Student: The target is a DUF1871 domain-containing protein from Bacillales.

Target sequence: MEAQQTNLLIMEELLKWDPLGYGVGSYETEVVDVLQAVHMYDTAIKLARKTQEIYEFSFEEMIPLSECEKMAKKLLEIKNSASSCEI

Starting nanobody, numbered sequentially: QVQLVESGGGVVQAGGSLRLSCAASGSGVSIRRMAWYRQAPGNVRRLVAAIIAAKGVTNYEDSVRGRFTISRDNAENTVSLQMNSLKPEDTAIYYCNVRYLDLDSGEREESWGQGTQVTVSS

A model of the two together, with the target as the first chain:
Amino acid sequence: MEAQQTNLLIMEELLKWDPLGYGVGSYETEVVDVLQAVHMYDTAIKLARKTQEIYEFSFEEMIPLSECEKMAKKLLEIKNSASSCEI
Amino acid sequence: QVQLVESGGGVVQAGGSLRLSCAASGSGVSIRRMAWYRQAPGNVRRLVAAIIAAKGVTNYEDSVRGRFTISRDNAENTVSLQMNSLKPEDTAIYYCNVRYLDLDSGEREESWGQGTQVTVSS
Repeated sequence: MEAQQTNLLIMEELLKWDPLGYGVGSYETEVVDVLQAVHMYDTAIKLARKTQEIYEFSFEEMIPLSECEKMAKKLLEIKNSASSCEI
Repeated sequence: QVQLVESGGGVVQAGGSLRLSCAASGSGVSIRRMAWYRQAPGNVRRLVAAIIAAKGVTNYEDSVRGRFTISRDNAENTVSLQMNSLKPEDTAIYYCNVRYLDLDSGEREESWGQGTQVTVSS
């Protein structure tokens, strides 16, 4: 899977996600920040904590860490599928 | 860094209105949140209203909901707080606050204004 297609799939998952109840489309800047974090972190817990931090910085609300972990696992699965060199 | 210039405070009678303004300036930044906080004598600084940049999502402290309106001019990076139906309990120093991403360092940063006094007389 090409890196550009991987980023599009990650963005698609994040753009659908409404973890604070403000409505789909309310998080576009945070979603871009999380996409960058997906490429910086390789464990679900580290990505989850960063995701929680990104949203809290904008909204002053904490997404439950367990919900951030669920999303982080999905995103890392997409990234790890792209790193398969097969070819 | 973001620099903040606040204006619009003053003295007003109960039931009156004031409009606070805060202009944010700085290059190489992406603003994530603009907010007003207030601090009454002897109390901690508390959120009054916030506006989140991406969609203009707003959040208000319960005691001001329906009386105060936060708004943002994205072209000028100016946040305003329209305060109507003012009460003596609204007397406080009001602070502008901006949370932003520094695009050069990648660091998340926060700036505060110096504060502007609002005094509501009976």

Tutor: Every structure and every rise or fall in binding here is a computed prediction, untested by measurement.

Student: What do the binder edits R32K, V57K and R108E do?

Tutor: Predicted affinity falls sharply. Binder R32 and R108 originally form salt bridges with target D33, while V57 rests against target Y22 and F59. The variant has no reliable pose, but an acid facing D33 could be repelled.

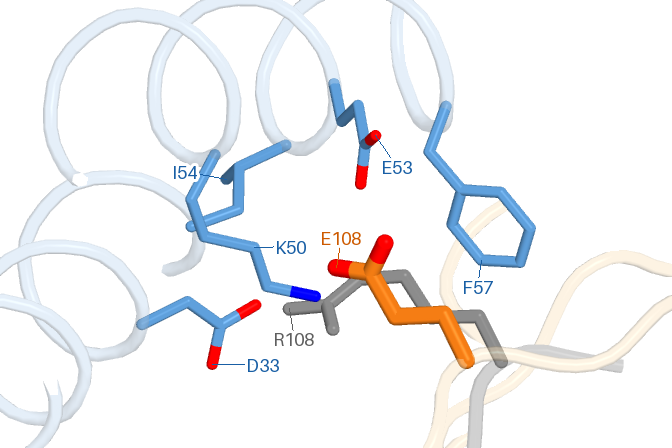
R108E near target D33, K50 and F57, with old side chains gray, new ones orange and target residues blue. Dashes in these pictures mark polar contacts in a single prediction; the discussion ignores those that don't recur across predictions.

Student: How about I52R, A54L and R99H?

Tutor: A large predicted loss, with no dependable placement. In CDR2, I52 packs against target S58 and F59, and A54 only grazes the surface, so bulkier replacements may crowd it. Histidine probably cannot maintain R99's salt bridges to target E56 and E60.

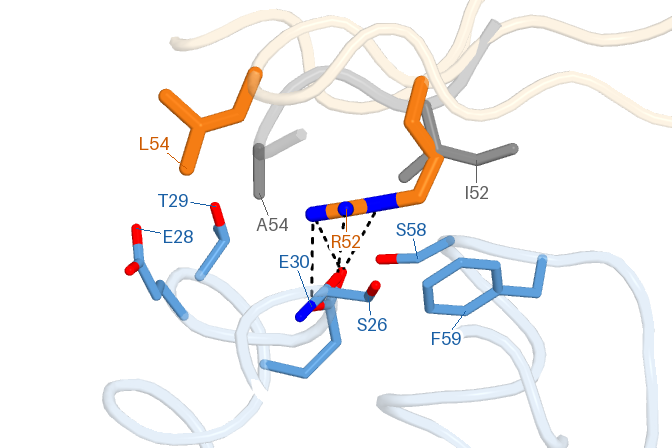
I52R and A54L with target S26, T29, S58 and F59.

Student: And R33N, I52L and A54D?

Tutor: Predicted affinity falls, and the binding position is uncertain. R33 in CDR1 pairs with target E60 and hydrogen-bonds to the target's S58 backbone. Asparagine lacks that charge, and D54 may bring an acid near target E28.

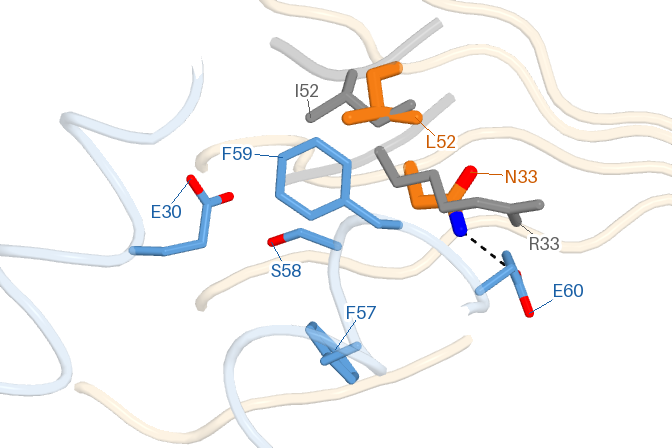
R33N and I52L with target S58, F59 and E60.

Student: What about V57K, Y100F and L101F?

Tutor: They bring a steep predicted loss and no trustworthy pose. Y100 and L101 in CDR3 hardly reach the target, so suspicion falls on V57K, which puts a charge against the target's Y22 and F59 rings. It is never tested alone, though.

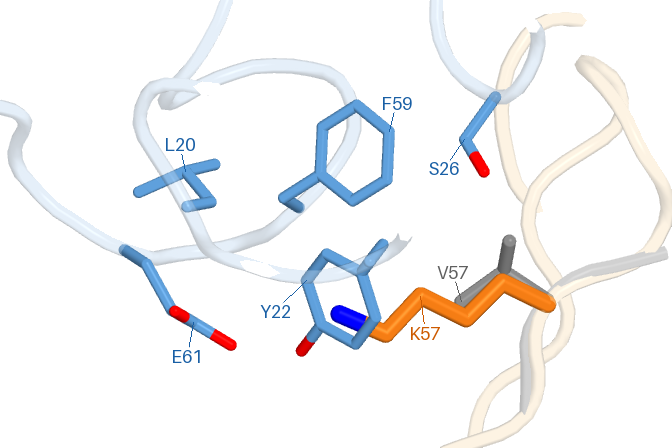
V57K overlaid on the earlier pose, near target Y22 and F59.

Student: Suppose the edits are I52Y, V57D and L101I?

Tutor: Predicted affinity drops heavily, leaving the complex unresolved. I52 and V57 share target F59. A bulky tyrosine and a charged aspartate plausibly disrupt that nonpolar packing, whereas L101 has little contact to lose.

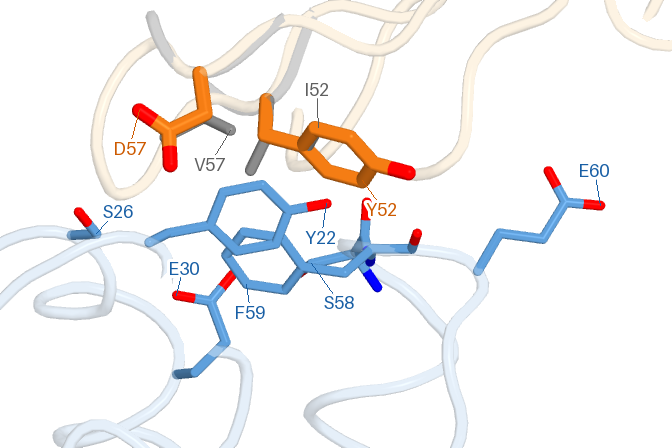
I52Y and V57D overlaid on the earlier pose, near target Y22 and F59.

Student: How does R33S, R99K and R108Y fare?

Tutor: The predicted loss is large, and no convincing pose emerges. All three arginines form salt bridges, R33 with target E60, R99 with target E56 and E60, and R108 with target D33. Removing two of those charges together may cost too much.

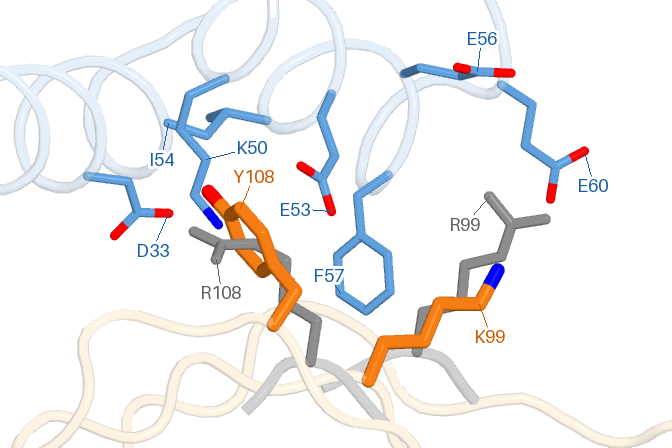
R108Y and R99K with target D33, E56, F57 and E60.

Student: What follows from I52T, K55R and R108Y?

Tutor: Predicted affinity rises, making this the running best. Y108 trades a salt bridge for a hydrogen bond to target D33, packs against target I54 and F57, and removes a positive charge near target K50. R55 adds a hydrogen bond to the target's V24 backbone, while T52 keeps target F59 but lets go of S58.

Student: Does anything change elsewhere?

Tutor: Framework Y37 loses its hydrogen bond to target E60, and R99 loses its bonds to target E56. The new contacts seem to outweigh that, though no single edit can take the credit.

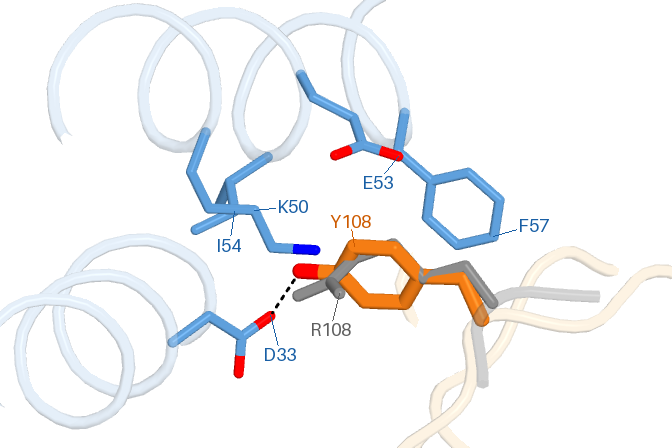
R108Y with target D33, K50, I54 and F57.

Student: Building on that, what about R32Y, R33Y and L101P?

Tutor: A major predicted loss, without a credible pose. Tyrosines cannot replace the CDR1 salt bridges to target D33 and E60. L101 only brushes the target, but proline could distort CDR3.

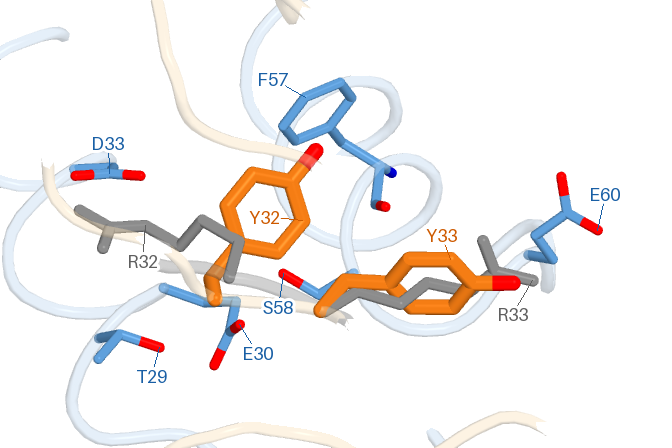
R32Y and R33Y overlaid on the earlier pose, near target D33, F57 and E60.

Student: And R32Y and R33Y with R55W?

Tutor: Predicted affinity again plunges, and placement is unclear. The same two charges disappear, and tryptophan may not reproduce R55's bond to the target's V24 backbone. The shared tyrosine pair is the likeliest common cause.

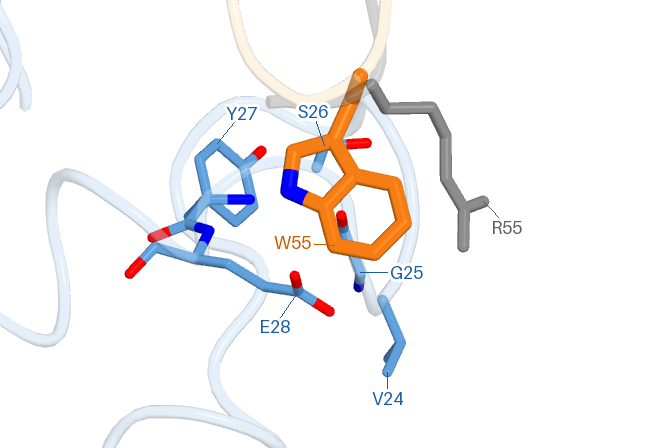
R55W overlaid on the earlier pose, near target V24, G25 and S26.

Student: What happens with R33K, R55M and Y108D?

Tutor: There is a large predicted loss, with no firm pose. Lysine keeps the charge facing target E60, but methionine's side chain cannot donate R55's hydrogen bond, and aspartate replaces Y108's ring with an acid beside target D33.

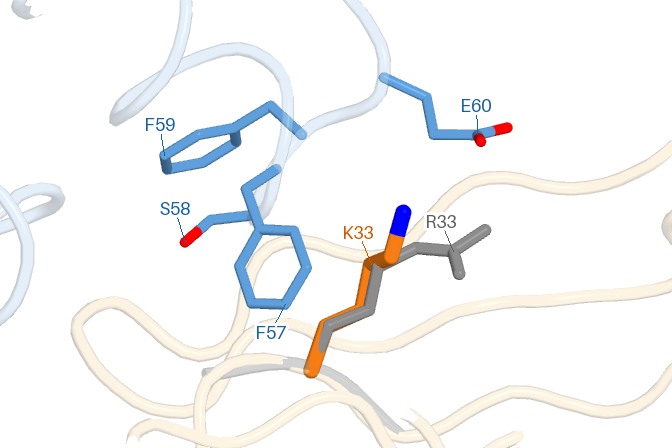
R33K overlaid on the earlier pose, near target S58 and E60.

Student: How about T52S, R55N and V57I?

Tutor: Predicted affinity falls a long way. Yet S52 still touches target F59, I57 still touches target Y22 and F59, and R99 regains its salt bridge to target E56. N55 bonds to the target backbone at S26 instead of V24. That shift may matter, but the contacts don't explain so large a loss.

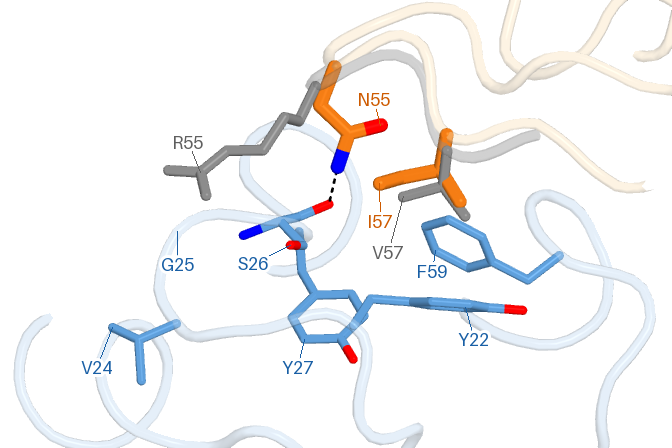
R55N and V57I with target Y22, V24, S26 and F59.

Student: What do R55S, R99W and Y108W give?

Tutor: A severe predicted loss, and the binder cannot be placed with confidence. Serine is probably too short for R55's backbone bond. W99 gives up the salt bridge to target E60, and two tryptophans may crowd target F57.

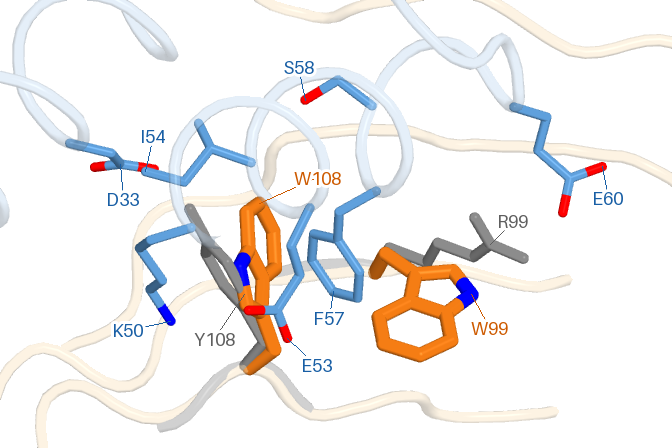
Y108W and R99W overlaid on the earlier pose, near target D33, F57 and E60.

Student: And R32G, R33Y and Y108A?

Tutor: Predicted affinity drops steeply, with the pose in doubt. R32 and Y108 both contact target D33 and F57, and glycine and alanine offer almost nothing in their place. R33's pairing with target E60 is forfeited too.

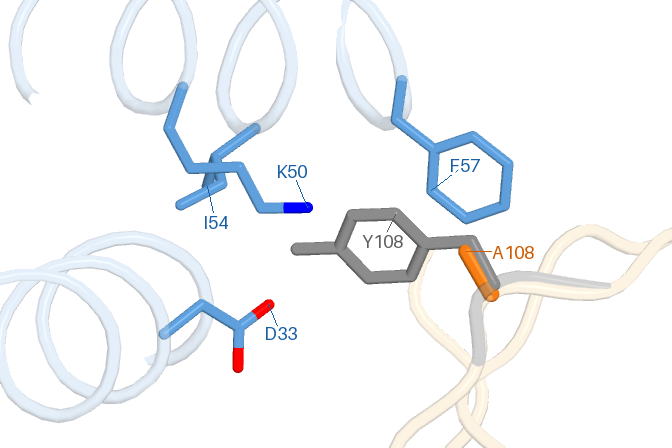
Y108A overlaid on the earlier pose, near target D33, I54 and F57.

Student: What about R32L, T52V and Y108N?

Tutor: The result is a large predicted loss and no settled pose. Valine resembles T52 in shape beside target F59. The likelier costs are leucine's inability to pair with target D33 and the removal of Y108's ring from target I54 and F57.

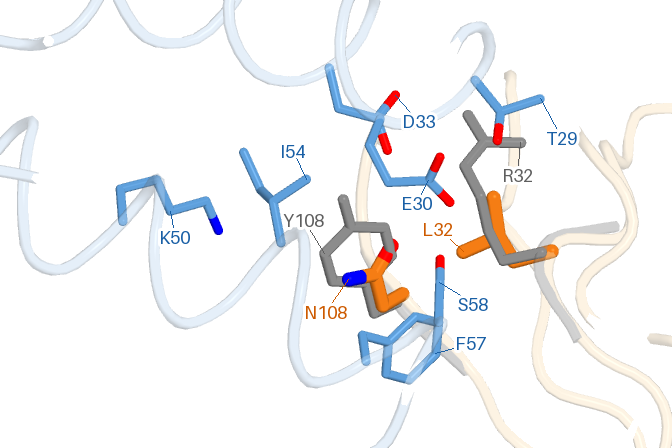
R32L and Y108N overlaid on the earlier pose, near target D33, I54 and F57.

Student: How does R99K, L101K and E109L fare?

Tutor: It brings a predicted gain and becomes the running best. Where L101 only skimmed target D33, K101 forms a salt bridge with it and hydrogen-bonds to target Q36. K99 keeps the salt bridge to target E60 and the packing on target F57, but loses the bond to F57's backbone. Position 109 stays peripheral, and Y108 slips off target I54.

Student: So which edit matters?

Tutor: K101's new contacts are the most plausible source, and E109L also removes an acid from a binder facing an acidic surface. Neither is isolated. R99K and R108Y both appeared in an earlier losing variant, so a group's loss need not condemn each edit.

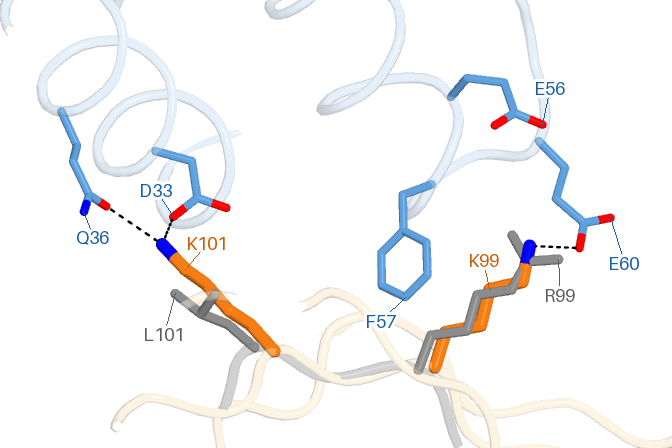
R99K and L101K with target D33, Q36, F57 and E60.

Student: From there, what do R33L, V57M and Y108Q do?

Tutor: Predicted affinity falls greatly, and no pose is reliable. Leucine cannot pair with target E60, and glutamine lacks Y108's ring for target F57. Methionine stays nonpolar beside target Y22 and F59, but its fit is unknown.

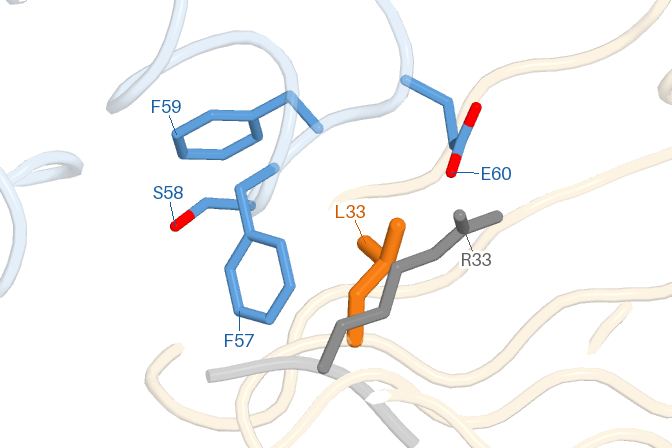
R33L with target S58 and E60.

Student: And A54V, R55A and Y108F?

Tutor: A predicted loss, so the running best stands. V54 gains packing against target T29, but A55 loses the bond to the target's V24 backbone and touches only target S26. F108 keeps target F57 but has no hydroxyl for target D33, and K101's packing there loosens. The two missing hydrogen bonds may explain the loss.

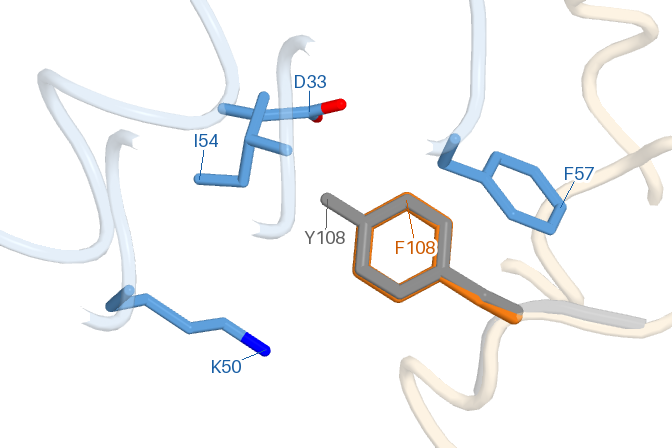
Y108F with target D33 and F57.

Student: Which design is best overall?

Tutor: The one carrying I52T, K55R, R99K, L101K, R108Y and E109L. Its predicted affinity is far above the start's, with moderate confidence in the modelled interface.

Final sequence: QVQLVESGGGVVQAGGSLRLSCAASGSGVSIRRMAWYRQAPGNVRRLVAAITAARGVTNYEDSVRGRFTISRDNAENTVSLQMNSLKPEDTAIYYCNVKYKDLDSGEYLESWGQGTQVTVSS

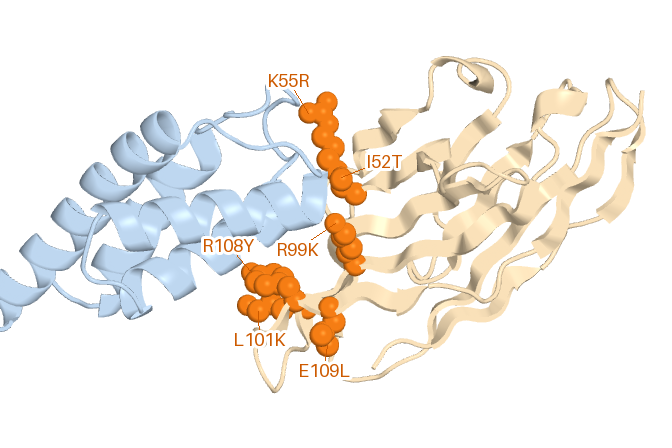
The final complex, with the target pale blue, the binder pale orange and changed side chains as orange spheres.

Student: What does this target want from a binder?

Tutor: The predictions favor positive side chains at two acidic sites: binder R32 and K101 at target D33, and binder R33 and K99 at target E60. Between them, target F57 takes packing from binder R32, K99 and Y108, whose hydroxyl also reaches target D33. In CDR2, they favor compact, uncharged T52 against target F59, V57 against target Y22 and F59, and a long hydrogen-bond donor, R55, for the target's V24 backbone.

They disfavor removing the CDR1 charges, putting an acid or a small residue at binder position 108, adding bulk at 52 or charge at 57, and shortening 55. Since the edits come in groups, each of these preferences is an inference.